Client: How does a nanobody grip a site that mixes greasy side chains with charged groups, amides and exposed backbone? The target is a YokE-like PH domain-containing protein from Lachnospiraceae.

Target sequence: MLTEEKLENLILKYDIPYNHNIALARRTTGREWVLPDTLENVKEFEKAEYFYVCFSEQGICIFPALENWNSGEPLVFGWKQITGFEVKKGWFTENDLRLSSGKVRLRLKLVKKMANNSWVRENMIFLDSVNYYRR

Starting nanobody: QVQLVESGGGLVQSGDSLRLSCTASGRDFSNYRMGWYRQAPGKRRELVADISSNRVTDYADSVKGRFTISRDNTKDTVYLQMNSLKPEDTAVYYCNAYHWFEKVNYWGKGTQVTVSS

Computed backbone of the complex, before any changes:
């Protein structure tokens, strides 16, 4: 996993300031994703088990949590492009995220805490408090 | 109704410096990635440098150490300081603004930079 500092630097490249606005997520088991046709790094998204999901007033940015991620583009969705967005309470350790944008369909589990990575819990508390910047 | 206006181009000698400016009219670009591209005759347009709204910079290898991109978000202006200019830097330089979430590009009309040996 990237350090919190490296995550801050990553999202600044995409015009997003850091303010505890990055969640850790994993793929929902048994749910097929529908990725954009234009995504060049499909293999990296298909390979990754975990993802960094960055929320902002402008939209959502999703990065595969791969050790050497620096060669491809993240998934980027402006709130105007998002046709469906829902966060529901799931199991004790995770919430369910559903995201759609046109043909794109993503199902994720938002991780509420992770050992040795206190930022995961801290950021989920913050994101709940701002309703994930949901419009 | 968005325009990017470049300025600061001209004819200089090898080793000289120039400073390019690009100002956006009709729009606040504080949330945009700003950049400079260049196109020499017979070549593809190439990235020279870009800068995020949070001032994260990236440079083409051919200009690293010689060129510096900066921005003033209160004036909607991006700058390119070009030092130690070489004849190979001769090109039309274009300003670009890009919004990651709206996926919208804006381009300037370009400014000529000519470096004589």
């Amino acid at each position: 996993m990237l350090t919190e500092e490296k995550l801050e630097n990553l999202i600044l490249k995409y015009d997003i300031p850091y303010n505890h606005n990055i969640a850790l997520a994993r793929r929902t088991t048994g749910r097929e994703w529908v990725l954009p046709d234009t995504l060049e790094n499909v293999k990296e998204f298909e390979k990754a088990e975990y993802f960094y999901v960055c929320f902002s007033e402008q939209g959502i940015c999703i990065f595969p949590a791969l050790e050497n991620w620096n060669s491809g583009e993240p998934l980027v969705f402006g709130w105007k492009q998002i046709t469906g967005f829902e966060v529901k309470k799931g199991w004790f350790t995770e919430n369910d995220l559903r995201l759609s944008s046109g043909k794109v369909r993503l199902r994720l589990k938002l991780v509420k805490k992770m050992a040795n990575n206190s930022w995961v819990r801290e950021n989920m508390i913050f994101l709940d408090s701002v309703n994930y910047y949901r419009r | 109704q968005v325009q990017l206006v470049e300025s600061g181009g001209g004819l200089v000698q090898s080793g000289d410096s120039l400073r390019l400016s690009c100002t956006a009219s009709g729009r606040d670009f504080s949330n945009y990635r700003m950049g400079w591209y260049r196109q020499a005759p017979g070549k593809r347009r190439e990235l020279v440098a870009d800068i995020s709204s949070n001032r994260v910079t990236d440079y083409a290898d051919s200009v690293k150490g010689r060129f510096t991109i900066s921005r003033d978000n209160t004036k909607d202006t991006v700058y390119l300081q070009m030092n130690s200019l070489k004849p190979e830097d001769t090109a039309v330089y274009y300003c670009n603004a890009y919004h990651w979430f709206e996926k919208v590009n804006y381009w300037g009309k370009g400014t000529q930079v000519t470096v004589s040996s």

Consultant: It has to cover nonpolar surface while giving hydrogen-bond partners to the polar groups it buries. Every structure and outcome here is a computed prediction, with no laboratory measurement behind it. Numbering runs sequentially along each chain, not by an antibody scheme.

At the start, the binder's CDR1 and CDR2 loops face the target's stretch from Leu12 to Asp15, while CDR3 reaches Tyr14, Ile16, Gln58 and nearby strands.

Client: How does F101N change affinity for the target?

Consultant: It is predicted to lower it sharply. The binder's Phe101, in CDR3, lies against the target's Ile16, Gln58, Gly59, Val76 and Gly78, and its backbone hydrogen-bonds to Gln81. The asparagine variant has no reliable pose. A small polar amide probably cannot replace a ring on this largely nonpolar surface.

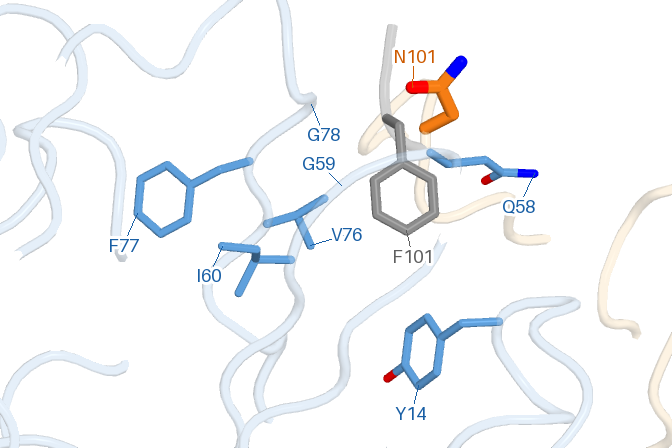
F101N near the target's Gln58, Gly59, Val76 and Gly78, with the old side chain gray, the new one orange and target residues blue. The close-ups each come from a single predicted structure, whose polar contacts are dashed; the text counts only contacts that most of the models share.

Client: Is the effect of N31Y on affinity positive, negative or null?

Consultant: Negative, by prediction. The binder's Asn31, in CDR1, only grazes the target's Asp15, and the tyrosine variant cannot be placed with confidence. So faint a starting contact does not explain the loss.

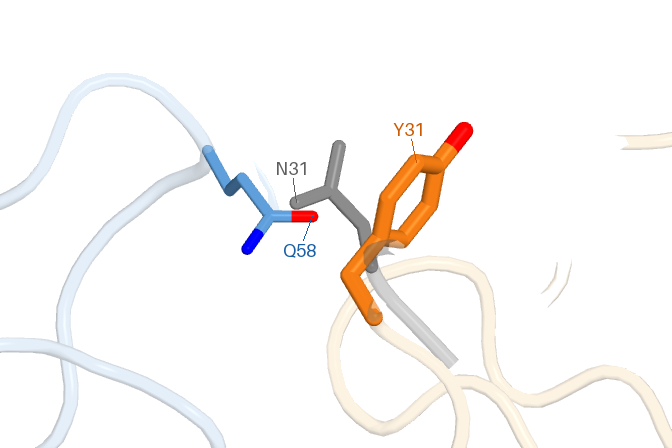
N31Y beside the target's Gln58.

Client: Is the H99N variant a poorer binder than the incumbent, our best design so far?

Consultant: No, it is predicted to be better, and becomes the incumbent. Histidine and asparagine at this CDR3 position both hydrogen-bond to the target's Gln58. Elsewhere, the binder's Asn31 gains contact with Gln58 and Arg33 forms a salt bridge with Asp15, while Ser53 loses its hydrogen bonds to Asp15 and Val56 leaves Lys13. The smaller amide may let the loops settle differently.

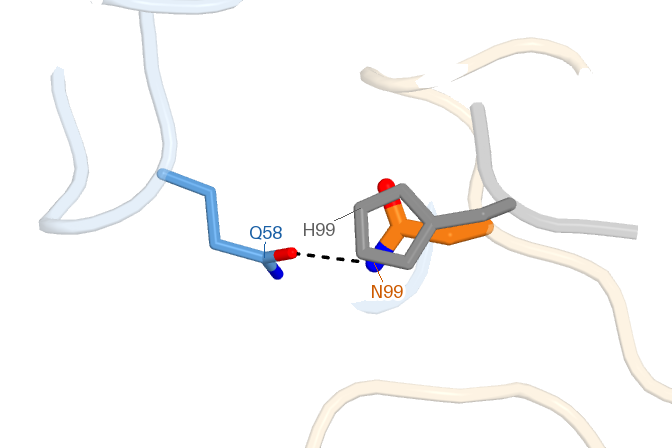
H99N beside the target's Gln58.

Client: Does the F101S variant bind more tightly or more loosely than the incumbent?

Consultant: Far more loosely, the predictions say. In the incumbent, the binder's Phe101 also reaches the target's Ile60 and Cys61. Serine yields no trustworthy pose, and presumably leaves most of the ring's space empty.

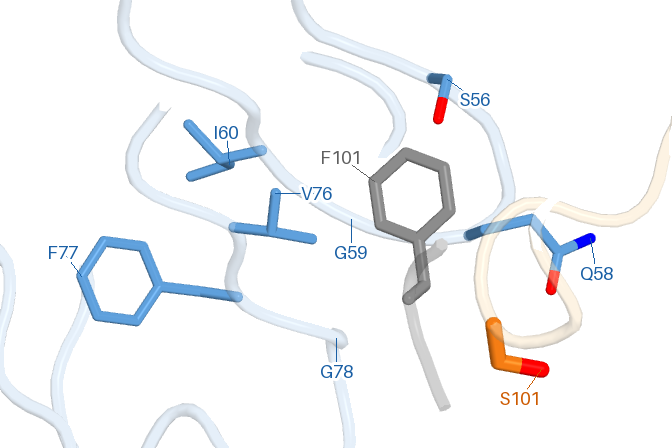
F101S near the target's Gly59, Ile60, Val76 and Gly78.

Client: If F101L went into the binder, would the complex be more or less stable?

Consultant: Much less stable, as modelled, with no dependable pose. Leucine is hydrophobic, so greasiness alone seems insufficient. The target's Gly59 and Gly78 have no side chains, and a flat ring may lie against their backbone better than a branched chain can.

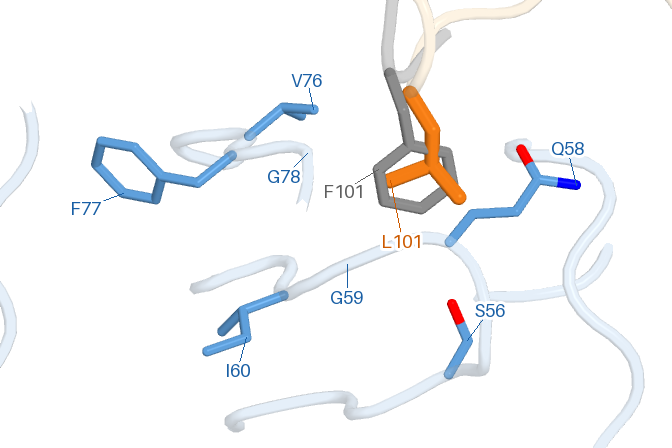
F101L near the target's Gly59, Ile60, Val76 and Gly78.

Client: Is F101V expected to keep, gain or lose binding?

Consultant: It is expected to lose a great deal, and its placement is uncertain. Valine is short and branches next to the backbone, so it probably cannot span the target surface from Ile16 to Val76 as phenylalanine does.

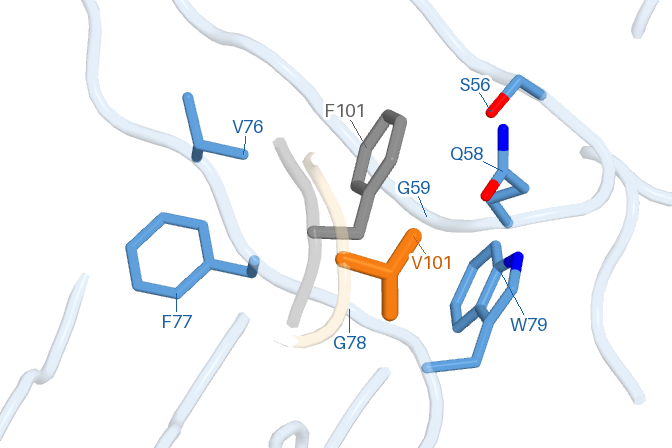
F101V, with the variant laid onto the earlier design's pose, near the target's Gly59, Val76 and Gly78.

Client: What does N54F do to affinity?

Consultant: It is predicted to raise it, so the mutation joins H99N in the incumbent. The binder's Asn54, in CDR2, hydrogen-bonded to the backbone of the target's Asp15. Phenylalanine instead rests against Leu12, Asp15, Ile16 and Pro17, and covering that mostly nonpolar patch plausibly outweighs the lost bond.

The binder's Ser52 also regains its hydrogen bond to the Leu12 backbone and its contact with Lys13, and the Ser53 backbone bonds to Asp15 again. Arg33 loses its salt bridge to Asp15, and Trp100 a hydrogen bond to the same target residue.

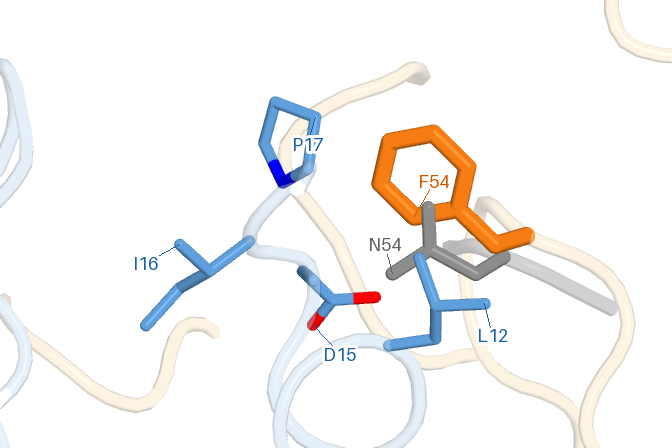
N54F, with the old binder laid onto the new pose, beside the target's Leu12, Asp15, Ile16 and Pro17.

Client: Is the effect of F54Y positive, negative or null?

Consultant: The computed effect is negative. Tyrosine keeps the target's Asp15 and Pro17 but loses Leu12 and Ile16. The binder's Arg33 and Trp100 recover their bonds to Asp15, while Ser52 and Ser53 give up the contacts they had just regained. The added hydroxyl may keep the ring from seating on the nonpolar patch.

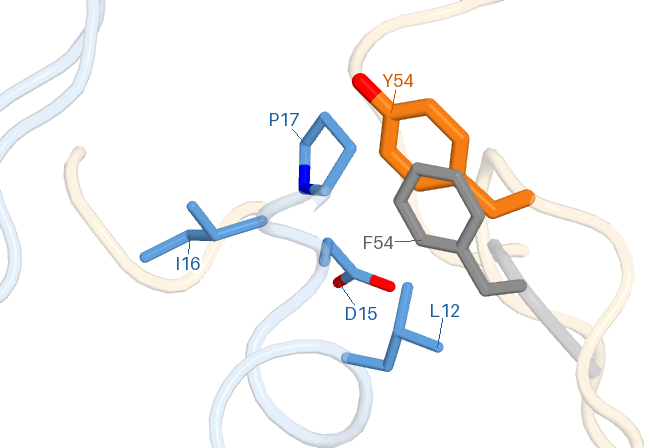
F54Y beside the target's Leu12, Asp15, Ile16 and Pro17.

Client: Is the F101I candidate a poorer binder than the incumbent?

Consultant: Yes, far poorer in the predictions. The binder's Phe101 still covers the target's Ile16, Gln58, Gly59, Val76 and Gly78, whereas isoleucine gives no convincing pose. As with leucine, an aliphatic chain seems a poor substitute for a flat face.

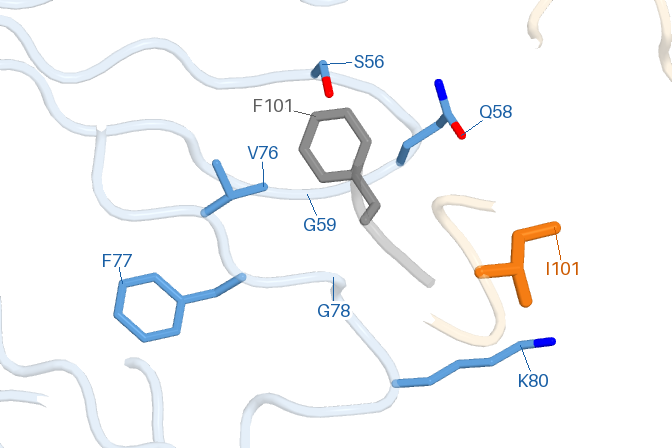
F101I, with the variant laid onto the earlier design's pose, near the target's Gln58, Gly59, Val76 and Gly78.

Client: Does F54R bind more tightly or more loosely?

Consultant: More loosely, as modelled. Arginine touches the target's Leu12 and Pro17 but loses Ile16 and Asp15, forming no salt bridge despite its charge. The binder's Arg33 and Trp100 bond to Asp15 again, but Ser52 loses Leu12 and Lys13, and Val56 loses Lys13. A flexible, charged chain probably covers this patch less well than phenylalanine.

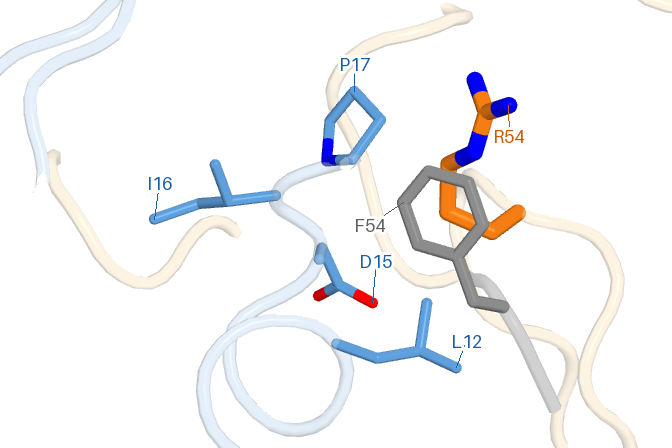
F54R beside the target's Leu12, Asp15, Ile16 and Pro17.

Client: With S52F, would the complex be more or less stable?

Consultant: Much less stable, by prediction. The binder's Ser52, in CDR2, hydrogen-bonds to the backbone of the target's Leu12 and touches Lys13. Phenylalanine contacts Leu12, Lys13 and Asp15 but forfeits that bond. The binder's Trp100 gains a bond to the Lys13 backbone, while Val56 loses Lys13. The ring likely crowds a spot suited to a small hydroxyl.

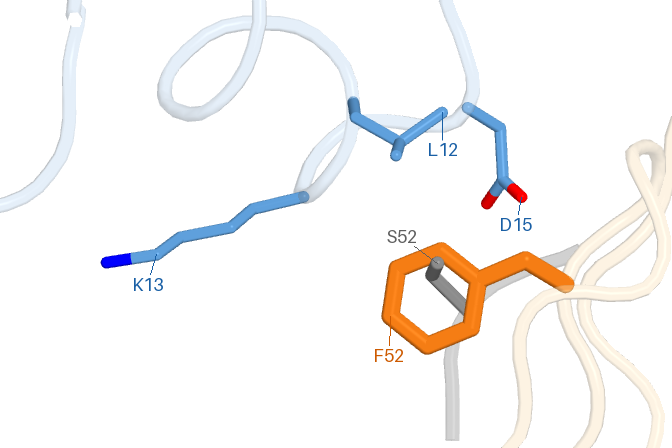
S52F beside the target's Leu12, Lys13 and Asp15.

Client: Should R33T keep, gain or lose binding?

Consultant: It is expected to gain a great deal, and is carried forward with H99N and N54F. In the incumbent, the binder's Arg33, in CDR1, merely brushes the target's Asp15. Threonine hydrogen-bonds to Asp15 through both backbone and side chain. A short polar residue apparently fits this carboxylate better than a long one of opposite charge.

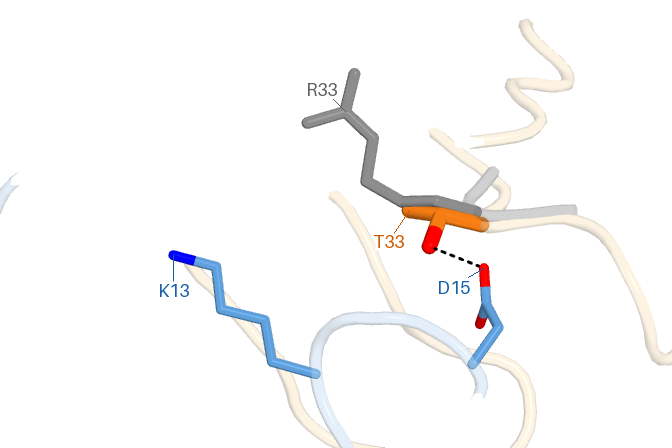
R33T beside the target's Lys13 and Asp15.

Client: How does F101Y change affinity?

Consultant: It is predicted to lower it greatly. The binder's Phe101 now contacts the target's Ile16, Gln58, Gly59, Cys61, Val76 and Gly78, with its backbone bonded to Gln81. Tyrosine keeps no consistent contact with the target. Aromaticity alone seems insufficient, perhaps because the hydroxyl finds neither room nor a partner.

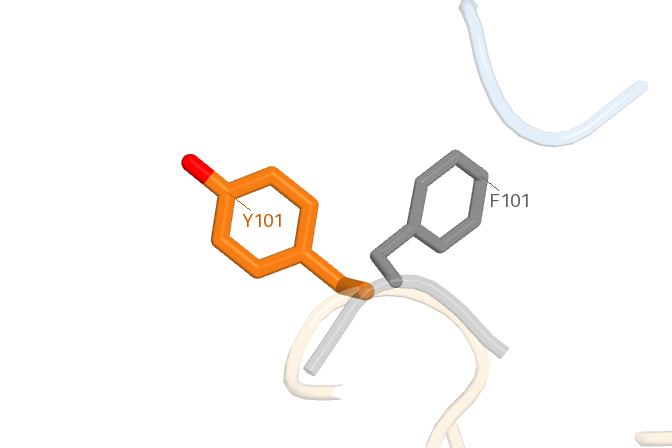
F101Y, with the old binder laid onto the new pose and no target residue close enough to be drawn.

Client: Is F101I positive, negative or null now that the binder has Thr33?

Consultant: Strongly negative in the model, again without a reliable pose. The new bonds to the target's Asp15 apparently cannot compensate for losing the ring.

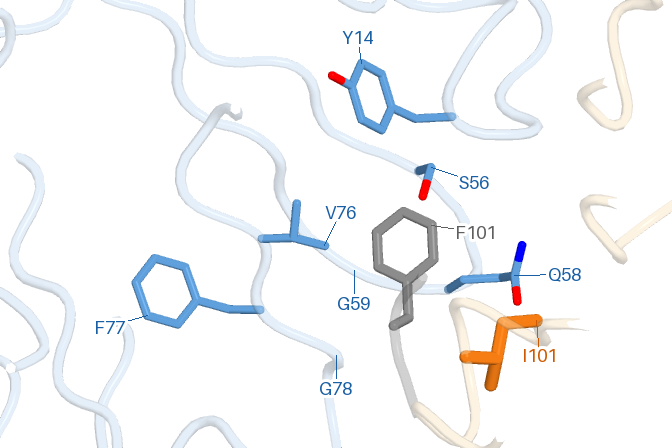
F101I, with the variant laid onto the earlier design's pose, near the target's Tyr14, Gly59, Val76 and Gly78.

Client: And is F101N, on this background, a poorer binder than the incumbent?

Consultant: Yes, it is predicted to be far poorer, and its position remains unresolved. As in the starting design, the amide probably cannot supply the ring's broad nonpolar contact.

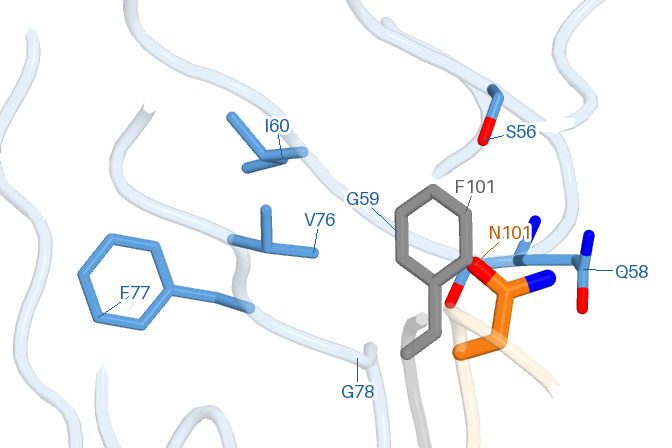
F101N, with the variant laid onto the earlier design's pose, near the target's Gly59, Ile60, Val76 and Gly78.

Client: Which design comes out best?

Consultant: R33T/N54F/H99N, which is predicted to bind far better than the start and has a confidently modelled interface.

Final sequence: QVQLVESGGGLVQSGDSLRLSCTASGRDFSNYTMGWYRQAPGKRRELVADISSFRVTDYADSVKGRFTISRDNTKDTVYLQMNSLKPEDTAVYYCNAYNWFEKVNYWGKGTQVTVSS

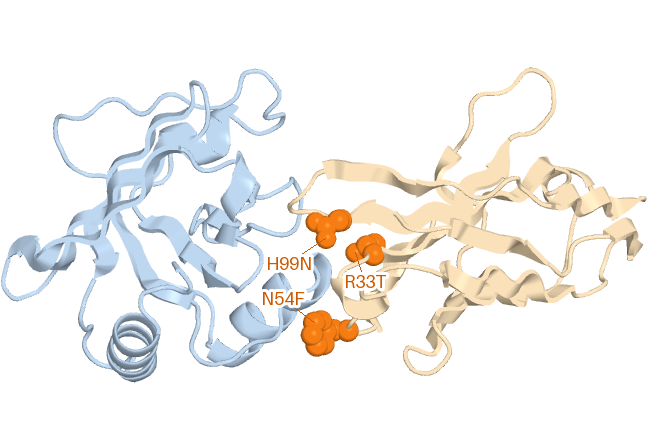
The whole final complex, with the target pale blue, the binder pale orange and side chains that differ from the start as orange spheres.

Client: What does this target want from a binder?

Consultant: The predictions favor phenylalanine at binder position 101, against the target's Ile16, Gly59, Val76 and Gly78, and at 54, over Leu12, Ile16 and Pro17. Around these rings they favor compact hydrogen-bonding residues: Thr33 for the target's Asp15, Ser52 for the Leu12 backbone and Asn99 for Gln58. The binder's Ser53, Val56, Trp100 and Lys103 also make contacts, but their preferences are untested.

They disfavor small polar residues, aliphatic residues or tyrosine at 101, tyrosine or arginine at 54, and the bulky rings tried at 31 and 52. At this site, close fit appears to matter more than a salt bridge to the target's Asp15.